# Fitting an antibody to a Tlp homolog

How does an antibody grip a helical surface where greasy side chains lie right beside charged ones? Isoleucine and leucine favor cover from water, while a lysine has a hydrocarbon stem that can be covered and a charged tip that needs water or a polar partner. Our site, on the protein Tlp homolog from Bacillota, poses both demands at once.

The target sequence is: MKNKPDDRTNNVDRIQHNITNNIKNINLAEEMIKKTDDEKTKKTLIEKNKRRKNSLNSMKAEIKDEAIDKKNGYQ

The starting antibody Fv is: VH: QVQLQESGPGLVKPSETLSLTCTVSGFSISDSFWHWVRQAPGKGLEWLGVIFNGGSAKYNTPFTSRLTISVDTSKNQFSLKLSSVTAADTAVYYCAREEMFSLQHWGQGTLVTVSS VL: EIVLTQSPDFQSVTPKEKVTITCRASQSVHLFLHWYQQKPDQSPKLLIKHASVLQSGIPSRFSGSGSGTDFTLTINSLEAEDAATYYCQQDDFPSSTFGQGTKLEIK

Predicted structure:
């Protein structure tokens, strides 16, 4: 099963994929929030979406460091 | 609800350092990424740099040797210093808040003139 | 460095016409391409985020499309208030750039 020791070469691609999916989910949730009339449900969706946005910021900070390493690491 | 306000001297002498502060209200500066963008009179938008959580920054390549962006969390402010200015640095300077990779909140902008 | 090239630089348009502005990136920016409107003496205003997502409060006559390197902003029925300069912006790690801008005037 584990014959792939170079998981690091795929890490940027995995993080990029997660970023793209997270953005799609956030944007879908924002559309749901606009269409939701029930205030309790709307508040719950807003709070969940805030956590997604915080996770997105963490992913961007993480891939920023990895992208810098990729550009500079073989000079 | 989120508001950004640029402040600093509107006139700077050539060879000196341009220094601006962006005061953030309605949101904690620790929870977002913050940008500086400028626009010379009659010209387009020019990205200067961003400061991330934790205080690391990335600058547009032409500015790497002259530009510093910093944050003061106790004052909910972030700042720009651009050294060795010339007339080419005359511009309206904007601070902006990044959300989800886009600049969703902008300050009103402040004109800085470099007088020769 | 990622260069964004907008087309056209300038367009004089008649109200109610459809307007198309393009932005081409020198390399893929995935969906991290955003469109801003700037009127004279005003700050830029976000119109479209992530290539195609309309920002809250922006009229539905604005739309965006594309991915990767080729992006389009469309105004389906131009209003007089849409006279402005339009910029694309990429934010694909860790740096950002703007296109050179497209100025729309009302004929």
């Amino acid at each position: 099963m584990k014959n792939k020791p170079d998981d690091r070469t795929n890490n940027v691609d995995r993080i990029q994929h997660n970023i793209t999916n997270n953005i799609k989910n956030i944007n879908l949730a924002e559309e749901m929030i606009k269409k939701t009339d029930d205030e309790k449900t709307k508040k719950t969706l807003i709070e969940k979406n805030k956590r997604r946005k915080n996770s997105l910021n963490s992913m961007k900070a993480e891939i920023k460091d990895e992208a810098i390493d990729k550009k500079n690491g073989y000079q | 609800q989120v508001q950004l306000q640029e402040s600093g001297p509107g006139l700077v002498k050539p060879s000196e350092t341009l220094s601006l502060t962006c005061t953030v209200s309605g949101f904690s500066i620790s929870d977002s990424f913050w940008h500086w963008v400028r626009q010379a009179p009659g010209k387009g938008l020019e990205w200067l740099g961003v400061i991330f959580n934790g205080g690391s920054a990335k600058y547009n390549t032409p500015f790497t040797s002259r530009l510093t962006i910093s944050v003061d969390t106790s004052k909910n402010q972030f700042s720009l210093k651009l050294s060795s200015v010339t007339a080419a640095d005359t511009a309206v300077y904007y601070c902006a808040r990044e959300e989800m990779f886009s600049l969703q909140h902008w300050g009103q902008g402040t004109l800085v003139t470099v007088s020769s | 460095e990622i260069v964004l090239t907008q087309s056209p630089d300038f367009q004089s348009v008649t109200p109610k016409e459809k307007v198309t502005i393009t932005c081409r990136a020198s390399q893929s920016v995935h969906l991290f391409l955003h469109w801003y409107q700037q009127k004279p003496d005003q700050s830029p205003k976000l119109l479209i985020k992530h290539a195609s997502v309309l920002q809250s409060g922006i009229p539905s006559r604005f739309s965006g499309s594309g991915s990767g390197t080729d992006f389009t902003l469309t105004i389906n029925s131009l209003e007089a208030e849409d006279a402005a300069t339009y910029y694309c912006q990429q934010d694909d790690f860790p740096s950002s750039t703007f296109g050179q801008g497209t100025k729309l005037e009302i004929k």

Residues are numbered sequentially along each chain, not by an antibody convention. However plausible they look, the structures and binding effects here are all computed, and none is measured. Each candidate makes a substitution in the best design so far and is compared with it.

1. Heavy F33, in CDR-H1, rests against target N57 and K60. Would heavy F33H be a step backward for this binder? No, the prediction is more like standing still, and we keep phenylalanine. Histidine stays against target N57 and hydrogen-bonds to its backbone but leaves K60, while heavy F52 picks up target A61. The gains and the loss may simply cancel.

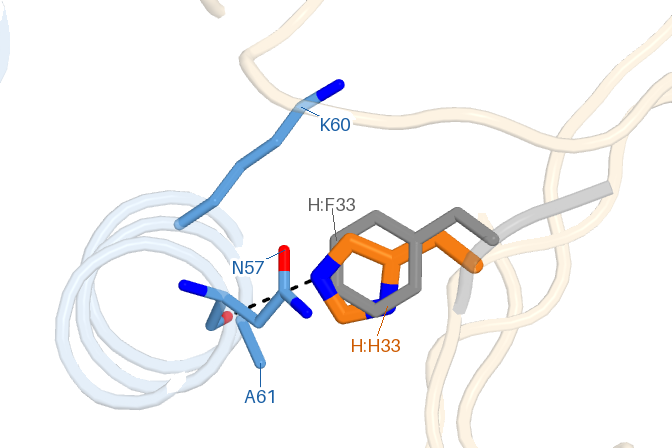
Heavy F33H beside target N57, K60 and A61, with the old side chain gray, the new one orange and target residues blue. Each close-up shows one of several predicted models, with close polar atoms joined by dashes; the text counts only contacts that most of the models share.

2. Heavy F52, in CDR-H2, lies against target K64. Is the heavy F52Y variant a stronger or weaker binder than the best design so far? Neither: it is predicted to be about on par, so heavy F52 stays. Tyrosine meets the same lysine, which suggests that the ring does the work and the hydroxyl adds little.

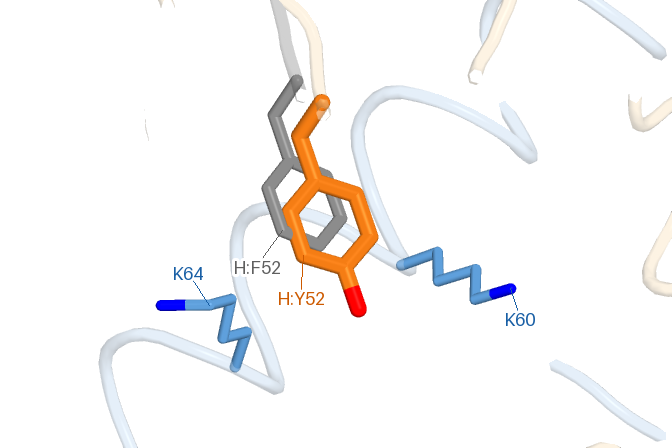
Heavy F52Y with target K60 and K64.

3. Heavy M100, in CDR-H3, nestles among target I26, K53 and L56. Should heavy M100D go into the affinity-maturation round? No; it is predicted to undermine binding. The variant cannot be placed reliably on the target, so its contacts are unknown. A nearby lysine might seem to invite an acid, but a short, charged side chain probably suits the isoleucine and leucine poorly.

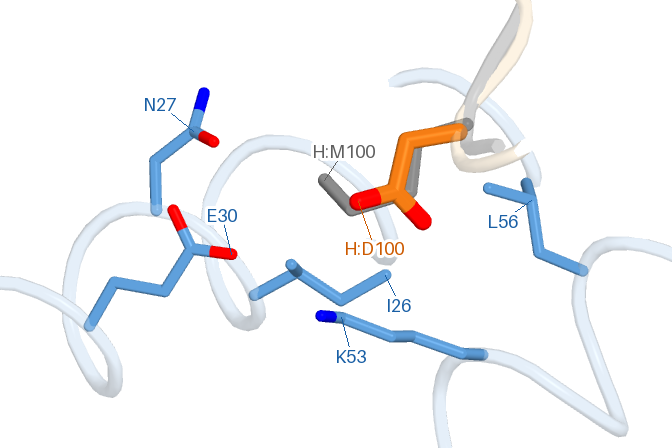
Heavy M100D among target I26, N27, E30, K53 and L56.

4. Light H50, in CDR-L2, touches target I23 and hydrogen-bonds to target N27. Does the light H50N variant hold on to the target more tightly? Seemingly not; its modelled grip loosens, and no dependable arrangement of the complex emerges. Asparagine can also form hydrogen bonds, but it may lack the reach and ring surface to serve both neighbors.

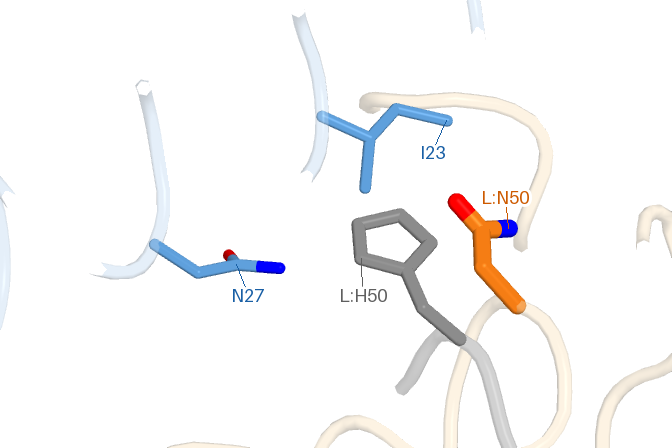
Light H50N beside target I23 and N27.

5. Light F93, in CDR-L3, leans on target I63. Would light F93Y be a step backward? No, it is a predicted step forward, and we carry it on. Tyrosine only grazes target K64, while light L31 gains contact with target K24. The hydroxyl may suit a partly exposed spot or nudge the light chain into a better fit, though these contacts do not fully explain the gain.

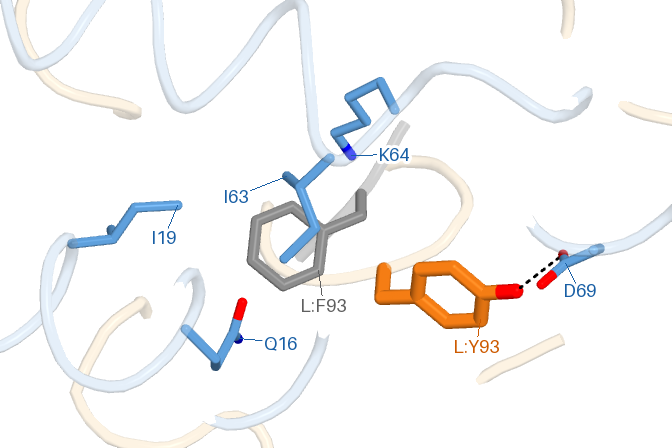
Light F93Y with target Q16, I19, I63, K64 and D69.

6. Next door, light D92 hydrogen-bonds to target Q16. Is the light D92T variant stronger or weaker than the best design so far, which now carries light Y93? Weaker, by prediction. Threonine finds no lasting contact with the target. Its hydroxyl sits closer to the backbone than aspartate's oxygens do, so it probably falls short of the glutamine.

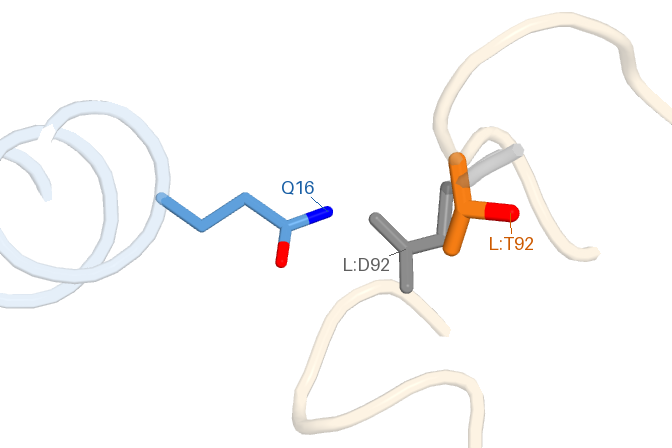
Light D92T near target Q16.

7. Heavy K58, in CDR-H2, has no consistent contact with the target in this design. Should heavy K58N go into the maturation round? No; it is expected to undermine binding severely. The antibody's placement becomes uncertain, and no lost direct contact accounts for that. Perhaps the lysine supports its own loop, or is drawn from a distance toward acidic target residues.

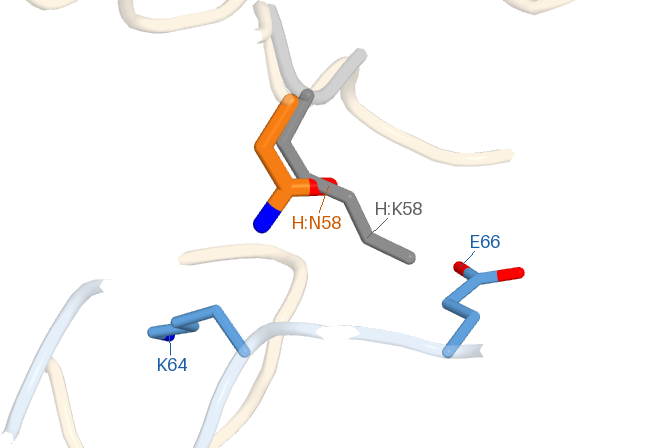
Heavy K58N near target K64 and E66, with the variant laid onto the earlier design's pose.

8. Light H30, in CDR-L1, merely brushes target Q16. Does the light H30G variant hold on more tightly? Seemingly not; its computed grip loosens greatly, leaving no trustworthy picture of the complex. So faint a contact hardly explains so large a loss. Glycine frees the backbone, however, and may unsettle the loop that presents light L31 and F32.

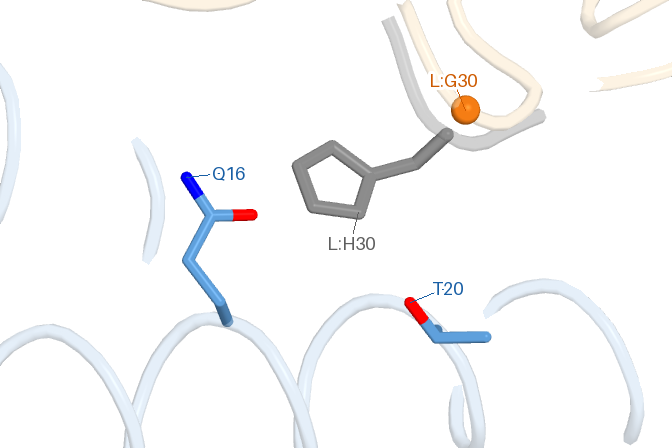
Light H30G beside target Q16 and T20.

9. Heavy F101, in CDR-H3, sits among target I19, I23, L56 and K60. Would heavy F101L set this binder back? Yes, predicted binding worsens sharply, and the variant has no clear docking position. Leucine is still hydrophobic, but it is smaller and branched. Spanning this patch probably takes the breadth of the aromatic ring.

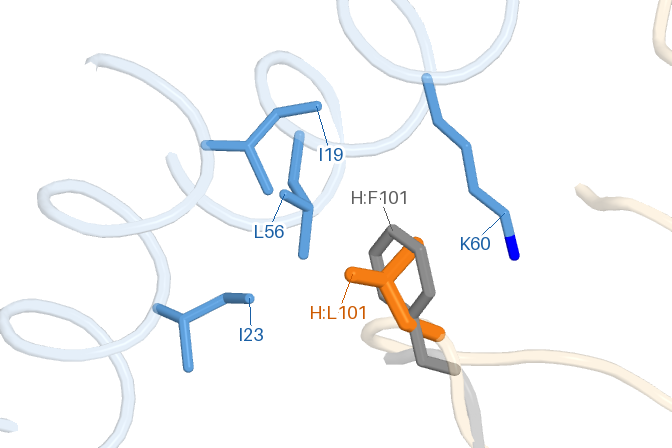
Heavy F101L among target I19, I23, L56 and K60.

10. Heavy E98, in the same loop, lies along target K60 and forms a salt bridge with it. Is the heavy E98L variant a stronger or weaker binder? Far weaker, the prediction says, with no reliable bound structure. Leucine could cover the lysine's stem but offers nothing to its tip, and enclosing a charge while removing its partner is likely to be costly.

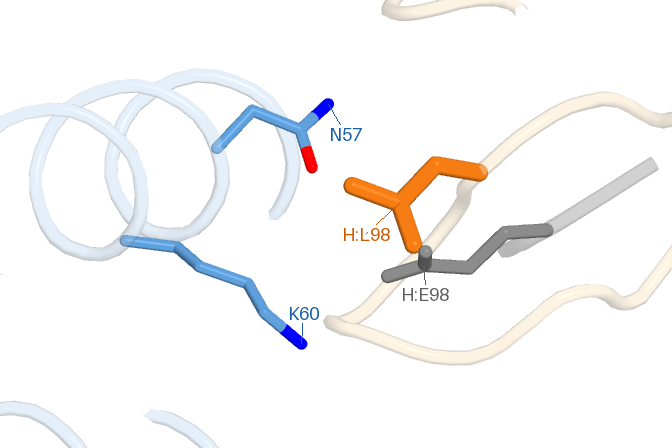
Heavy E98L with target N57 and K60.

11. We return to heavy F33, still against target N57 and K60. Does heavy F33M belong in the maturation round? No; it seems to undermine modelled binding. Methionine touches the same residues, and heavy F52 gains target A61, but light L31 loses target K24. Since histidine is tolerated here, a flat, rigid ring may seat the interface better than a flexible chain.

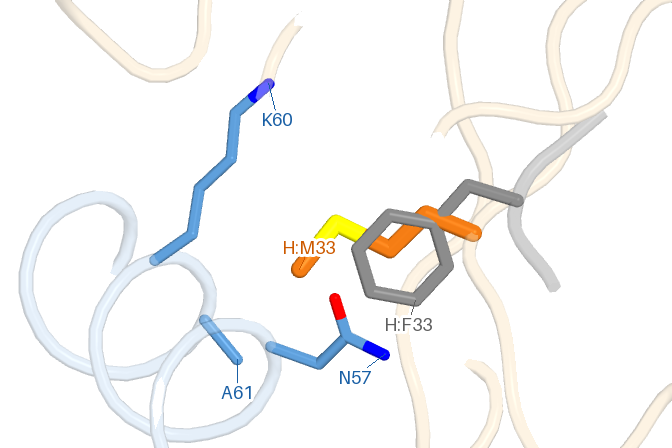
Heavy F33M beside target N57, K60 and A61.

12. Heavy M100 still reaches target I26, K53 and L56. Does the heavy M100S variant grip the target more tightly? Seemingly not; its predicted hold slackens badly, and where it would sit is unclear. Serine is uncharged, so charge alone cannot explain the losses at this position. Both serine and aspartate remove a long nonpolar side chain, which is the likelier common cause.

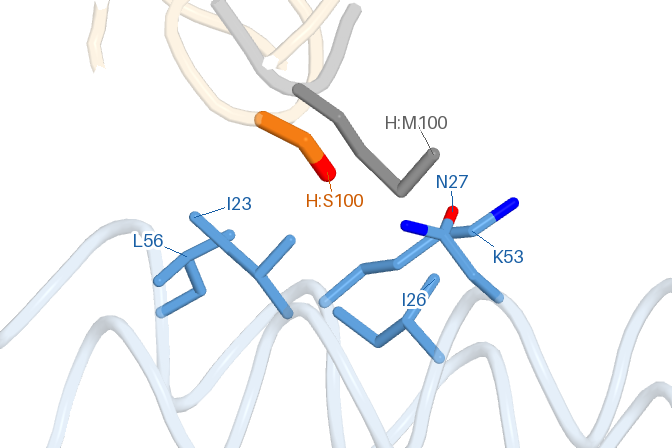
Heavy M100S among target I23, I26, N27, K53 and L56.

13. Light F32, in CDR-L1, covers target I19 and I23. Would light F32W be a step backward? Yes, and a long one in computed binding. No convincing bound arrangement appears. Tryptophan offers more surface to the isoleucines, but its rigid double ring may be too wide for the space.

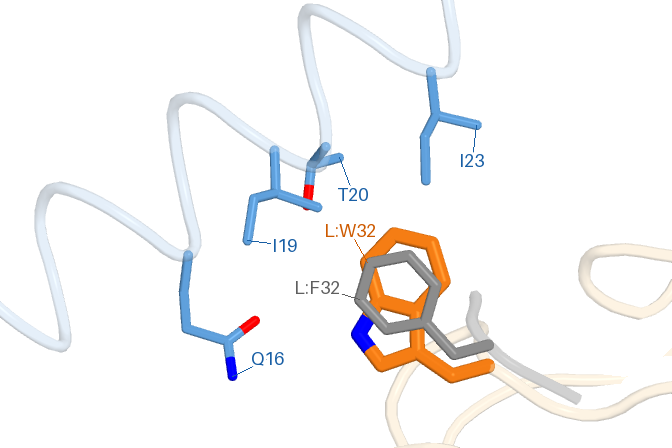
Light F32W with target Q16, I19, T20 and I23.

14. Light D91, in CDR-L3, forms its own salt bridge with target K60. Is the light D91W variant stronger or weaker than the best design so far? Much weaker, as modelled, and its position on the target is unresolved. Tryptophan removes a negative charge beside the lysine and adds considerable bulk, and either could be responsible.

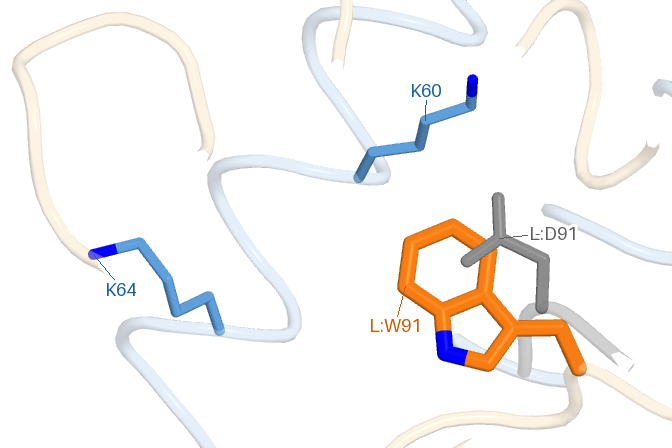
Light D91W near target K60 and K64.

15. Consider light F32 again, lying over target I19 and I23. Should light F32R go into the maturation round? Yes; it is predicted to boost binding, and it joins light F93Y. Arginine keeps contact with both isoleucines and adds a hydrogen bond to target Q16. Its slender, flexible stem probably fits where tryptophan cannot, while its tip reaches a polar partner.

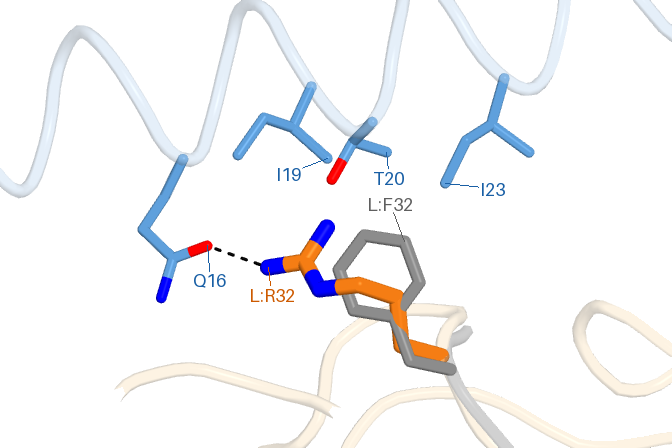
Light F32R with target Q16, I19, T20 and I23.

16. Light D91 remains paired with target K60. Does the light D91E variant hold on more tightly? Seemingly not; its predicted grip loosens, and aspartate stays. Glutamate makes no steady contact with the target, although the backbone of heavy Y59 gains a hydrogen bond to target D69. The charge is unchanged, so the extra length likely carries the carboxylate out of position.

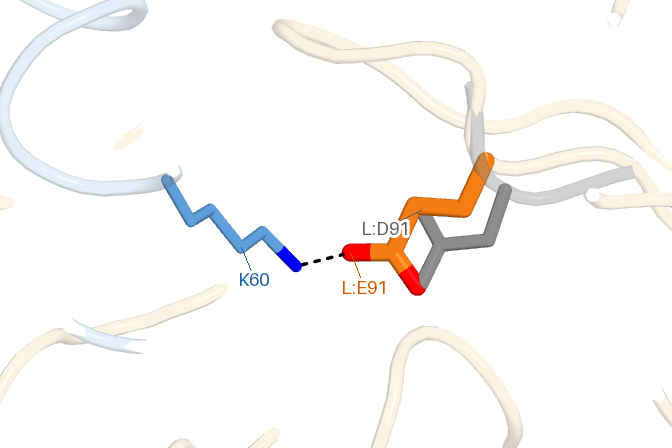
Light D91E beside target K60.

17. Light P94, in CDR-L3, makes no persistent contact with the target. Would light P94S be a step backward? No, a step forward in predicted binding, and we keep it. Serine settles against target K64, heavy K58 forms a salt bridge with target D65, and light Y93 both touches and hydrogen-bonds to target Q16. Meanwhile, light R32 gives up target Q16, I19 and I23. Releasing proline's backbone constraint plausibly lets the loop, and the interface around it, resettle.

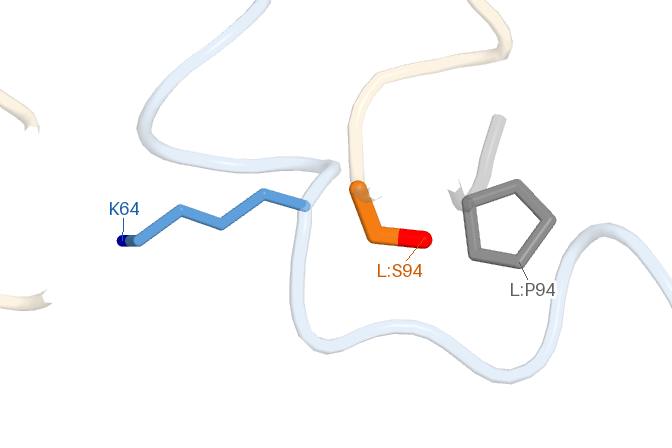
Light P94S near target K64, with the old binder laid onto the new pose.

18. Heavy S56, in CDR-H2, now just skims target K64. Is the heavy S56Q variant a stronger or weaker binder? Far weaker by prediction, so serine stays. Glutamine scarcely reaches target D65. Heavy K58 loses its salt bridge to that residue, heavy F52 leaves target K60, and light S94 leaves target K64, though light H30 gains a hydrogen bond to target Q16. The longer side chain probably crowds its neighbors out of place.

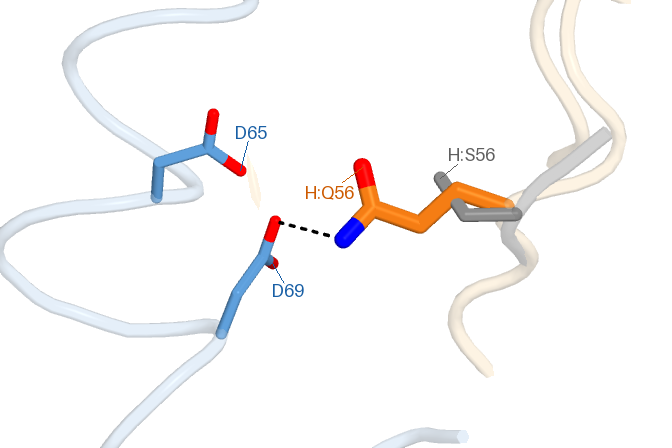
Heavy S56Q near target D65 and D69, with the old binder laid onto the new pose.

The best design overall is candidate 17, which carries light F32R+F93Y+P94S with an unchanged heavy chain. It is predicted to bind far better than the start, and its interface is modelled with confidence.

Its sequence is: VH: QVQLQESGPGLVKPSETLSLTCTVSGFSISDSFWHWVRQAPGKGLEWLGVIFNGGSAKYNTPFTSRLTISVDTSKNQFSLKLSSVTAADTAVYYCAREEMFSLQHWGQGTLVTVSS VL: EIVLTQSPDFQSVTPKEKVTITCRASQSVHLRLHWYQQKPDQSPKLLIKHASVLQSGIPSRFSGSGSGTDFTLTINSLEAEDAATYYCQQDDYSSSTFGQGTKLEIK

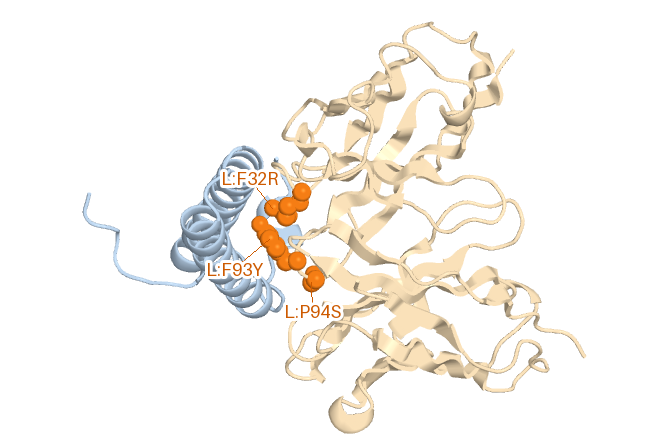
The whole final complex, with the target pale blue, the binder pale orange and side chains that differ from the start as orange spheres.

So what does this target want from a binder? At the center, the predictions favor substantial nonpolar side chains: heavy M100 against target I26, K53 and L56, and aromatic heavy F101 across target I19, I23, L56 and K60. They also favor well-placed acids at the lysines, with heavy E98 and the shorter light D91 meeting target K60. Heavy E99 pairs with target K53, though no candidate tests it.

Around that center, the predictions favor rings at heavy 33 and light 50, and accept either phenylalanine or tyrosine at heavy 52. In CDR-L3 they prefer aspartate at light 92, tyrosine at light 93, which ends up against target Q16, I19, I63 and I68, and serine at light 94 beside target K64. Heavy K58 supplies a positive partner for target D65. Arginine is favored at light 32, although its contacts fade once light S94 is present, leaving its final contribution uncertain.

The changes to avoid, on these predictions, are shrinking the central hydrophobic residues, removing the acids at target K60, lengthening light D91, putting tryptophan at light 32 and replacing the small heavy S56 with glutamine. Nor do they favor treating a residue as spare because it hardly touches the target: heavy K58 and light H30 both look that way when substituted, and replacing either costs a great deal of predicted binding.